# Editing a minibinder against the homeodomain transcription factor HD2

The target is the homeodomain transcription factor HD2 from Metschnikowia.

Target sequence: MTKPGRSVATDPGLYTYRDLLLATQLLHTLGLITPEQVKSSDRLDELAEEWFTHKSTLLSRRQNQFPLEIAPTGQQLLKLYENMLEDYVPCATTTDLANRFYFLRVGELESRIAEYKTEFHTLLESTD

Starting minibinder sequence: SREELTELLFGEESDERARSIMERSGLLQVFEDLLEPLDMLESFGSENFPELKRRIERAFSILVDLYEEAAR

Predicted complex (target, then binder):
Amino acid sequence: MTKPGRSVATDPGLYTYRDLLLATQLLHTLGLITPEQVKSSDRLDELAEEWFTHKSTLLSRRQNQFPLEIAPTGQQLLKLYENMLEDYVPCATTTDLANRFYFLRVGELESRIAEYKTEFHTLLESTD
Amino acid sequence: SREELTELLFGEESDERARSIMERSGLLQVFEDLLEPLDMLESFGSENFPELKRRIERAFSILVDLYEEAAR
């Protein structure tokens, strides 16, 4: 369910940290660090396509964890980015957002290791 | 380490039982997922995030230990 005033494509809450991290990393790699740089870029359609077709995003799509069935437009990506800044105060730049999602993603994976160790040991006992 | 676990899982002497248990538990997917933040650490400069580097390396070390437990 999206927040009021947002579409599915532009609501950060509908994406995984994996997807948001990749989107902000791709922006960072292009040198689009400040919100003004992102907004003024003419490469956002290209970046949105690269994000949507990236192997990491394809994994999310295959697992039904990505909210879109077609690539977002560059304007949708821009609005998504602006909404990330709104949702993740005090992040002010692409770098800030990427760092924030980076810590969140690593924490998520650490939690999965802790959770999956129990199943691992169950399987180990049952597989002689 | 990432290199150590890659060799254990996919090298020519890999243990199929250990790999199968890693896959069925979901830990193989966690290994593959950890490659994302590791690649990003290199892009952002690992010297700027020593705690995060340590946490990712520890995660790989835990996975190596579990694989070796299953391979015994």

All structures and binding effects described here, however plausible, are computed predictions rather than measurements.

## Contacts toward the target's two ends

Under G26R+L34M+L66Q, predicted binding is far worse than for the starting design, which remains the reference. Originally, the binder's loop residue G26 grazes target Y116, L34 in helix 3 rests on target L109, and L66 in helix 4 lies against target K117 and F120. The candidate cannot be placed reliably on the target. Losing a flexible glycine or putting an amide beside F120 could be costly, but no edit is isolated.

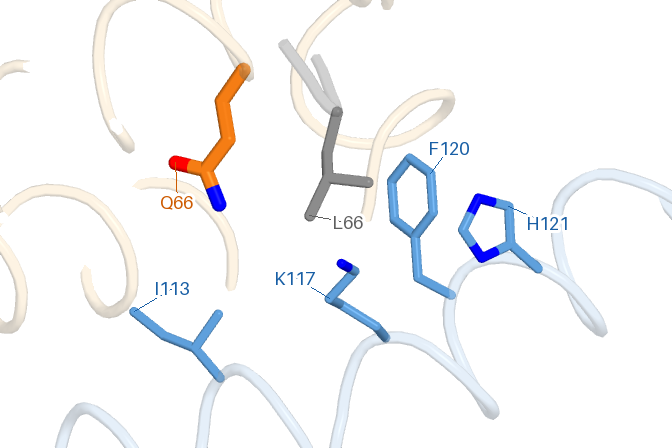
L66Q, laid onto the earlier design's pose near target I113, K117, F120 and H121, with the old side chain gray, the new one orange and target residues blue. These views use one predicted model apiece and draw its polar contacts as dashes; the text goes by what most predictions agree on, which may be fewer bonds.

When it comes to R17K, predicted binding stays about where it was. The arginine, in binder helix 2, hydrogen-bonds to the backbone of target L124 and T127, whereas lysine forms a salt bridge with target D128. One polar attachment seems to substitute for the other, and the edit is not kept.

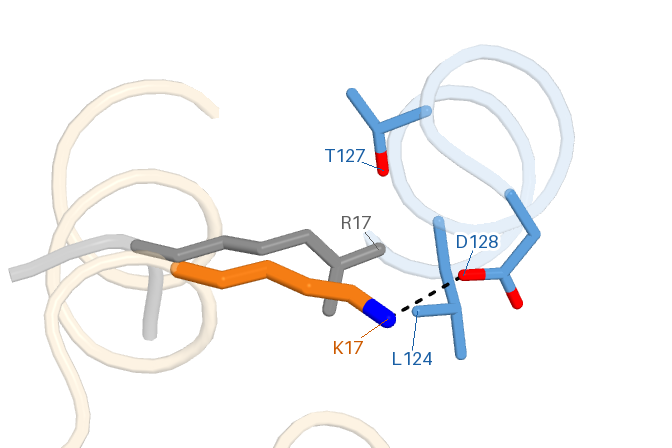
R17K beside target L124, T127 and D128.

R58K is predicted to leave binding essentially unchanged. Neither side chain at this helix 4 position makes lasting contact with the target, and the positive charge is conserved. The reference stands.

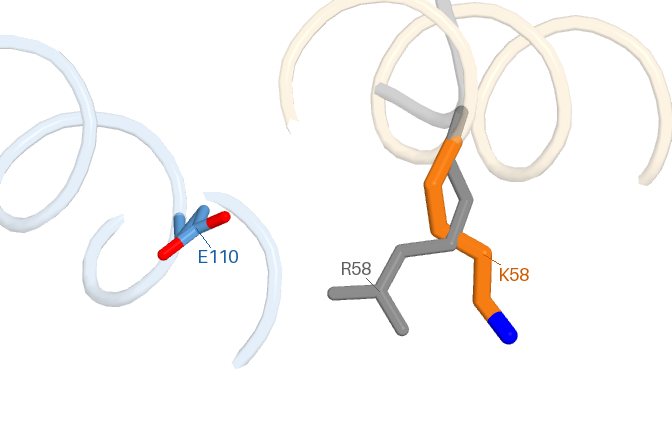
R58K with target E110.

I21V+V30M+E69M is computed to reduce affinity. In binder helix 2, the shorter V21 retains target F120 but loses L124. In helix 3, M30 adds target L109 and R112 to valine's partners, I113 and Y116. In helix 4, M69 still touches target H121 and L124 but gives up the hydrogen bond to H121. Binder D33 also loses its salt bridges to target R18 and R105. The wider nonpolar contact apparently fails to offset the losses, and the edits are dropped.

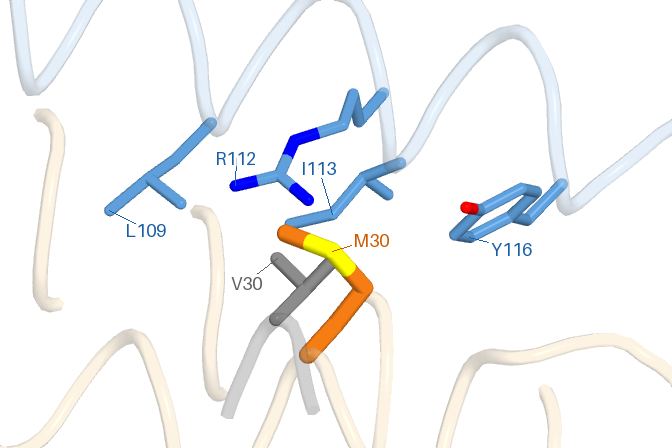
V30M among target L109, R112, I113 and Y116.

The predicted consequence of S25F+M40K+A70V is greatly weakened binding. In the reference, the binder's small S25 and A70 both adjoin target F120, with S25 also touching E119, while M40 in helix 3 lies against target L21, L22, Q25 and Y102. The candidate has no dependable bound arrangement and is discarded. Crowding around F120 and a charge near the target leucines are possible causes that cannot be separated here.

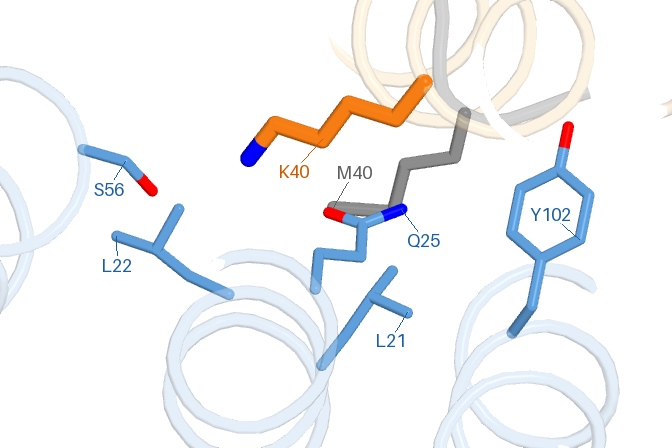
M40K near target L21, L22, Q25 and Y102.

## The surface around target Y102 and its neighbors

The predicted effect of P37A, judged against the reference, is an improvement. The proline, within binder helix 3, contacts target Y102 and L109 and makes a backbone hydrogen bond to Y102. Alanine only brushes these residues, while binder M40 gains a backbone hydrogen bond to target Q25. Since direct contact decreases, the benefit may come from the helix itself: alanine restores the backbone NH that proline lacks and favors regular helical geometry. This candidate becomes the reference.

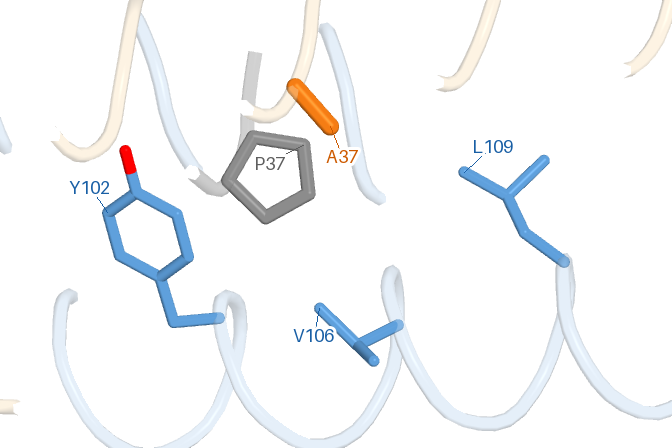
P37A facing target Y102, V106 and L109.

Under L41E, modelled binding is largely unaffected. Glutamate at this helix 3 position still lies against target Y102, although leucine's backbone hydrogen bond to it disappears. Binder M40 loses its backbone bonds to the target, while binder S43 gains a hydrogen bond to target Q25. Glutamate's methylene groups may supply enough contact with the ring, but the edit is not adopted.

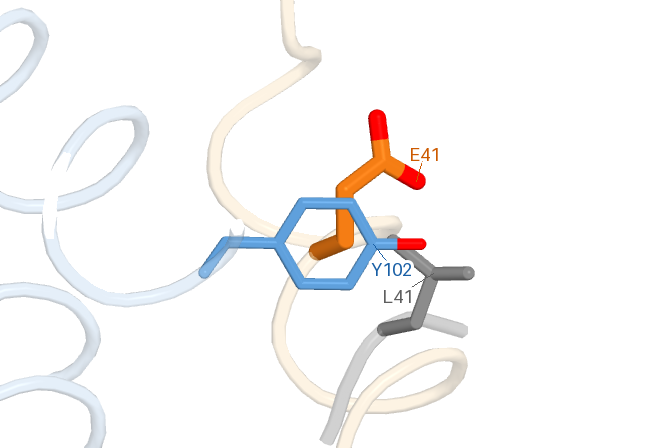
L41E next to target Y102.

With S25M+V30R+L52K, predicted binding gets worse. The binder shifts on the target, and M25 meets target L124 instead of E119 and F120. R30 forms a salt bridge with target E119 and keeps Y116, but leaves R112 and I113. In helix 4, K52 hydrogen-bonds to target N99 and retains Y102 and F103, but loses V106. Binder I21 also comes away from target F120 and L124. The new polar bonds seem a poor exchange for the nonpolar fit, and the reference is retained.

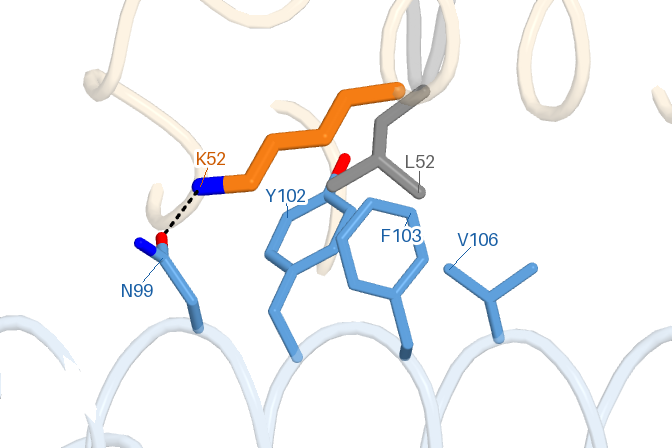
L52K among target N99, Y102, F103 and V106.

F49Y+L66M+A70T is predicted to weaken binding. Y49, in a binder loop, keeps phenylalanine's contact with target N99, adds a hydrogen bond to it and touches Y102. M66 preserves leucine's contacts with target K117 and F120, and T70 extends from target F120 to L124. These contacts do not explain the decline, and none of the edits is kept.

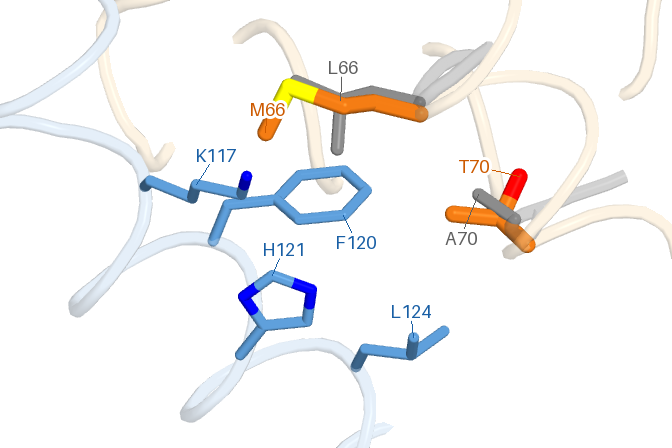
L66M and A70T near target K117, F120, H121 and L124.

## The patch from target Y116 to T127

I21E is computed to be roughly neutral for affinity. Like isoleucine, the glutamate lies against target F120 and L124, and it also reaches L123 and hydrogen-bonds to T127. Its carbon chain can plausibly cover the nonpolar surface while the carboxylate finds a polar partner. The reference keeps I21.

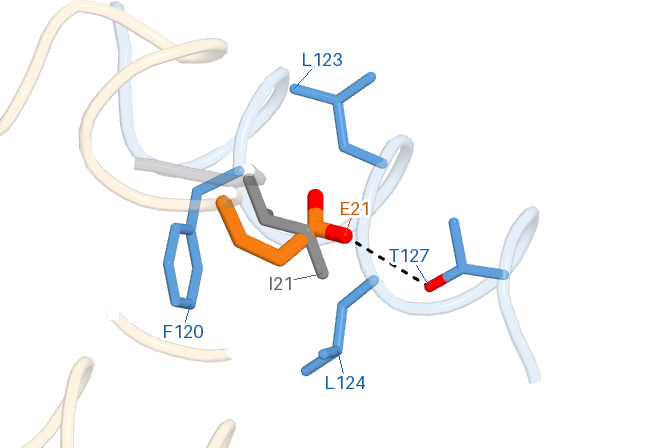
I21E beside target F120, L123, L124 and T127.

The expected consequence of E69R is more or less preserved binding. Binder E69 hydrogen-bonds to target H121 and touches L124, whereas arginine makes only glancing contact with either. That hydrogen bond therefore appears dispensable. The edit is not carried forward.

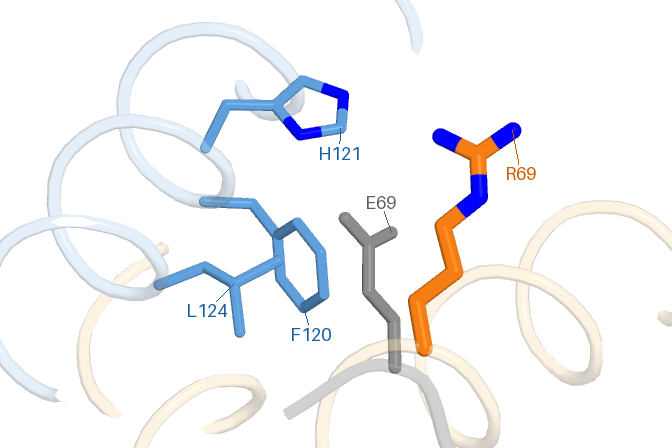
E69R near target F120, H121 and L124.

The predicted effect of I21F+S25N+L27A on binding is a large reduction. Binder F21 adds target L123 to its contacts with F120 and L124, but N25 moves from target E119 and F120 to Y116. A27, in helix 3, retains only target Y116, where leucine also reaches I113 and F120. Binder M22 loses target F120 as well. Thinner coverage of this hydrophobic patch is a likely cause, though no single edit can be blamed, and the reference stands.

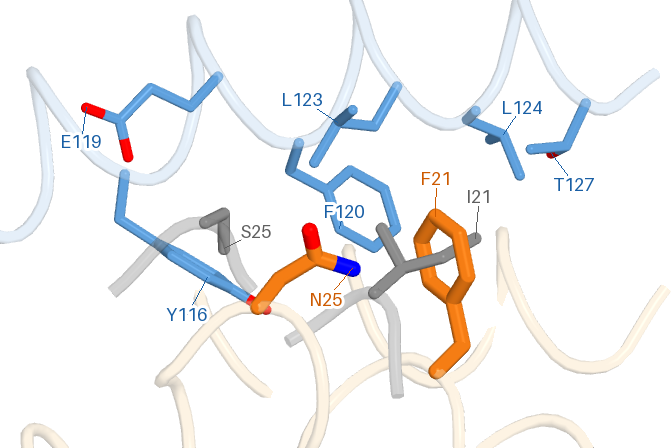
I21F and S25N along target Y116, E119, F120, L123 and L124.

## Binder helix 3 and the facing surface

Under M40R, predicted binding is about the same. Arginine retains methionine's contacts with target L21 and L22 and its backbone hydrogen bond to Q25. It also lies along target Y102 and adds a side-chain hydrogen bond to Q25. This partly polar site evidently accommodates a long, charged residue, so charge alone is unlikely to explain the earlier candidate containing M40K. The edit is not kept.

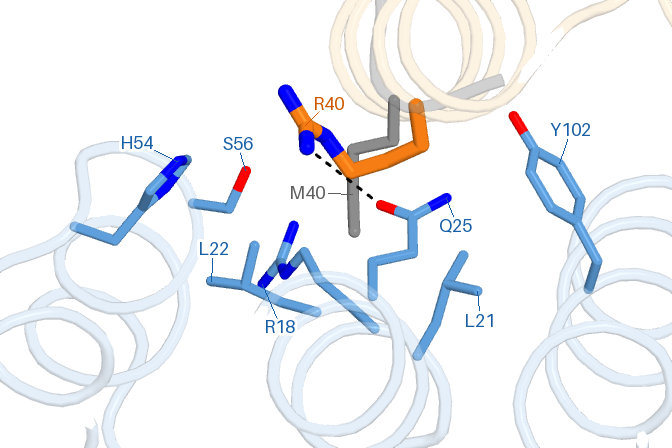
M40R among target L21, L22, Q25 and Y102.

When it comes to L34I, predicted binding gets worse. Both isomers touch target L109, but neighboring binder D33 loses its contact with L109 and its salt bridge to target R105. Binder M40 also loses its backbone hydrogen bond to target Y102. Isoleucine branches closer to the backbone and may disturb how helix 3 sits, suggesting that shape matters here as well as hydrophobicity. The reference keeps leucine.

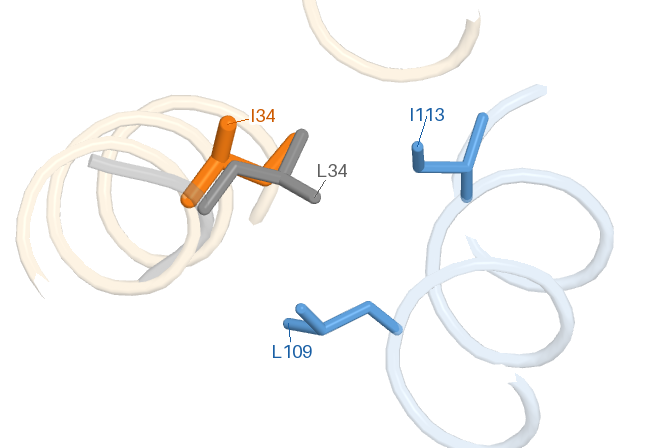
L34I beside target L109 and I113.

V30Y+E36T+I56V is predicted to weaken binding. Y30 keeps valine's partners, target R112, I113 and Y116, and reaches L109, hydrogen-bonding to its backbone. T36 touches target S56 without glutamate's hydrogen bond, and the smaller V56 in helix 4 still meets target V106. Binder L27 loses target I113, perhaps displaced by the tyrosine. Every candidate that enlarges binder position 30 fares worse, although always with accompanying edits, and this one is also dropped.

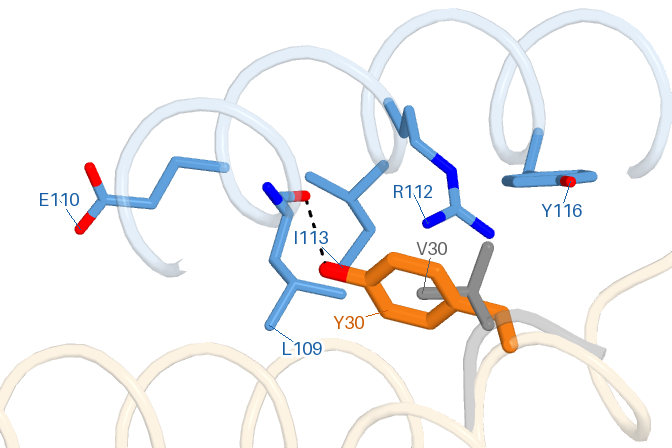
V30Y among target L109, R112, I113 and Y116.

M40L+R55M+Y67R is computed to lower affinity. Binder L40 keeps the backbone hydrogen bonds to target Q25 and Y102 but no longer reaches L21 or L22. In helix 4, M55 touches target F103 and V106 but cannot form arginine's salt bridge with E110. Binder position 67 has no lasting target contact before or after. The missing salt bridge is a plausible, unproven cause, and the reference is unchanged.

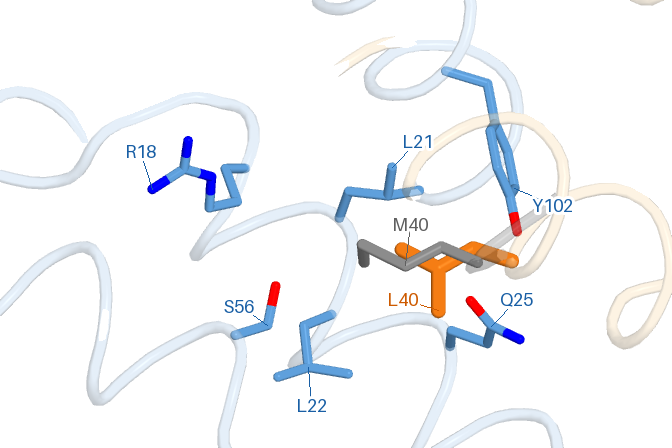
M40L near target L21, L22, Q25 and Y102.

The predicted consequence of L38Q+M40N+S43E is strengthened binding. Binder N40 gives up methionine's contacts with target L21 and L22 and uses its side-chain amide to hydrogen-bond to Q25 and Y102. Position 38 stays out of steady contact, while E43 grazes target H54 where serine had no lasting partner. Elsewhere, binder E32 and E36 gain contact with target L59, and binder D33 gains a hydrogen bond to target Q63 while losing its salt bridge to R105. A better polar match along helix 3 may account for the gain, but the credit belongs to the set. All three edits enter the reference.

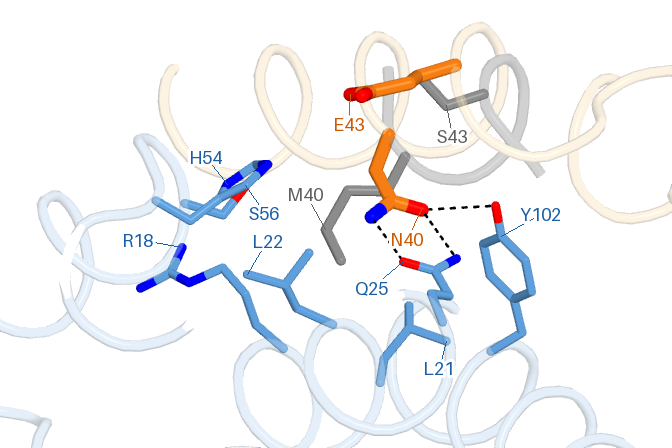
M40N and S43E near target L21, L22, Q25, H54 and Y102.

The predicted effect of E36I+A37K+R55H, relative to this reference, is a large reduction in binding. Binder I36 stays against target S56 and L59 and meets K55, but loses R18 and the hydrogen bond to S56. K37 touches target L109 and R105, bringing two positive charges together where alanine made little contact. H55 keeps target V106 and E110, with a hydrogen bond replacing the salt bridge to E110. Charge repulsion and weaker polar pairing probably both contribute, and the edits are discarded.

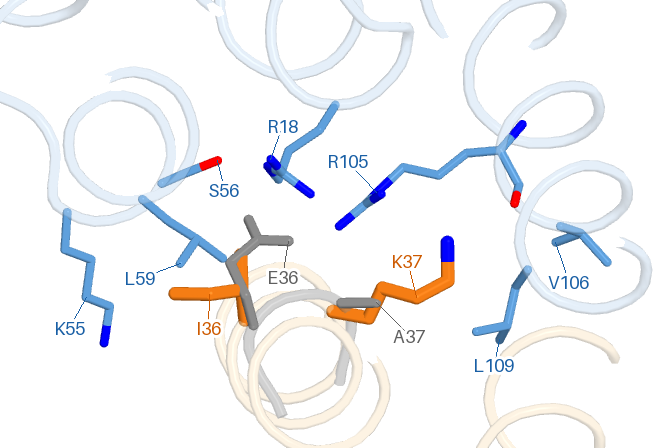
E36I and A37K near target R18, K55, S56, L59, R105 and L109.

## The assembled interface

The best design carries P37A+L38Q+M40N+S43E and is predicted to bind far better than the starting design, with a confidently modelled interface.

Final sequence: SREELTELLFGEESDERARSIMERSGLLQVFEDLLEAQDNLEEFGSENFPELKRRIERAFSILVDLYEEAAR

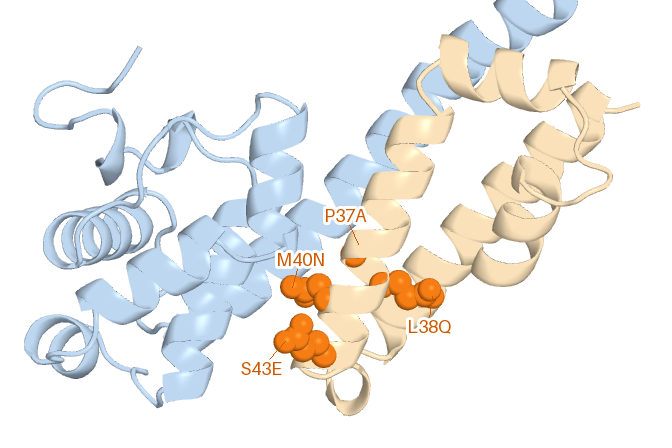
The whole final complex, with the target pale blue, the binder pale orange and the side chains that differ from the start as orange spheres.

The predictions favor close nonpolar coverage of the target surface running from Y102 and F103 through V106, L109, I113 and Y116 to F120 and L124. Binder M22, L27, V30, L34, L52, I56, L63 and L66 supply much of it, with small residues at 25 and 70 beside target F120. The clearest evidence is at binder position 34, where leucine is preferred to isoleucine. The other preferences rest on modelled contacts or combined edits.

Along helix 3, the predictions favor alanine over proline at 37 and, as a set, Q38, N40 and E43, with the asparagine bonding to target Q25 and Y102. Acidic binder residues suit the nearby target surface: D33 pairs with R18 and R112, E36 hydrogen-bonds to S56, and D39 pairs with K55. In helix 4, binder R55 complements target E110. Binder positions 17, 21, 41, 58 and 69 each tolerate the one substitution tested there alone.

The predictions argue against branching near the backbone at binder position 34 and, more tentatively, against enlarging 25, 30 or 70, shortening L27, removing the E36 or R55 charge, or placing a positive charge at 37 beside target R105. Extra contacts alone do not reliably improve predicted binding to this target.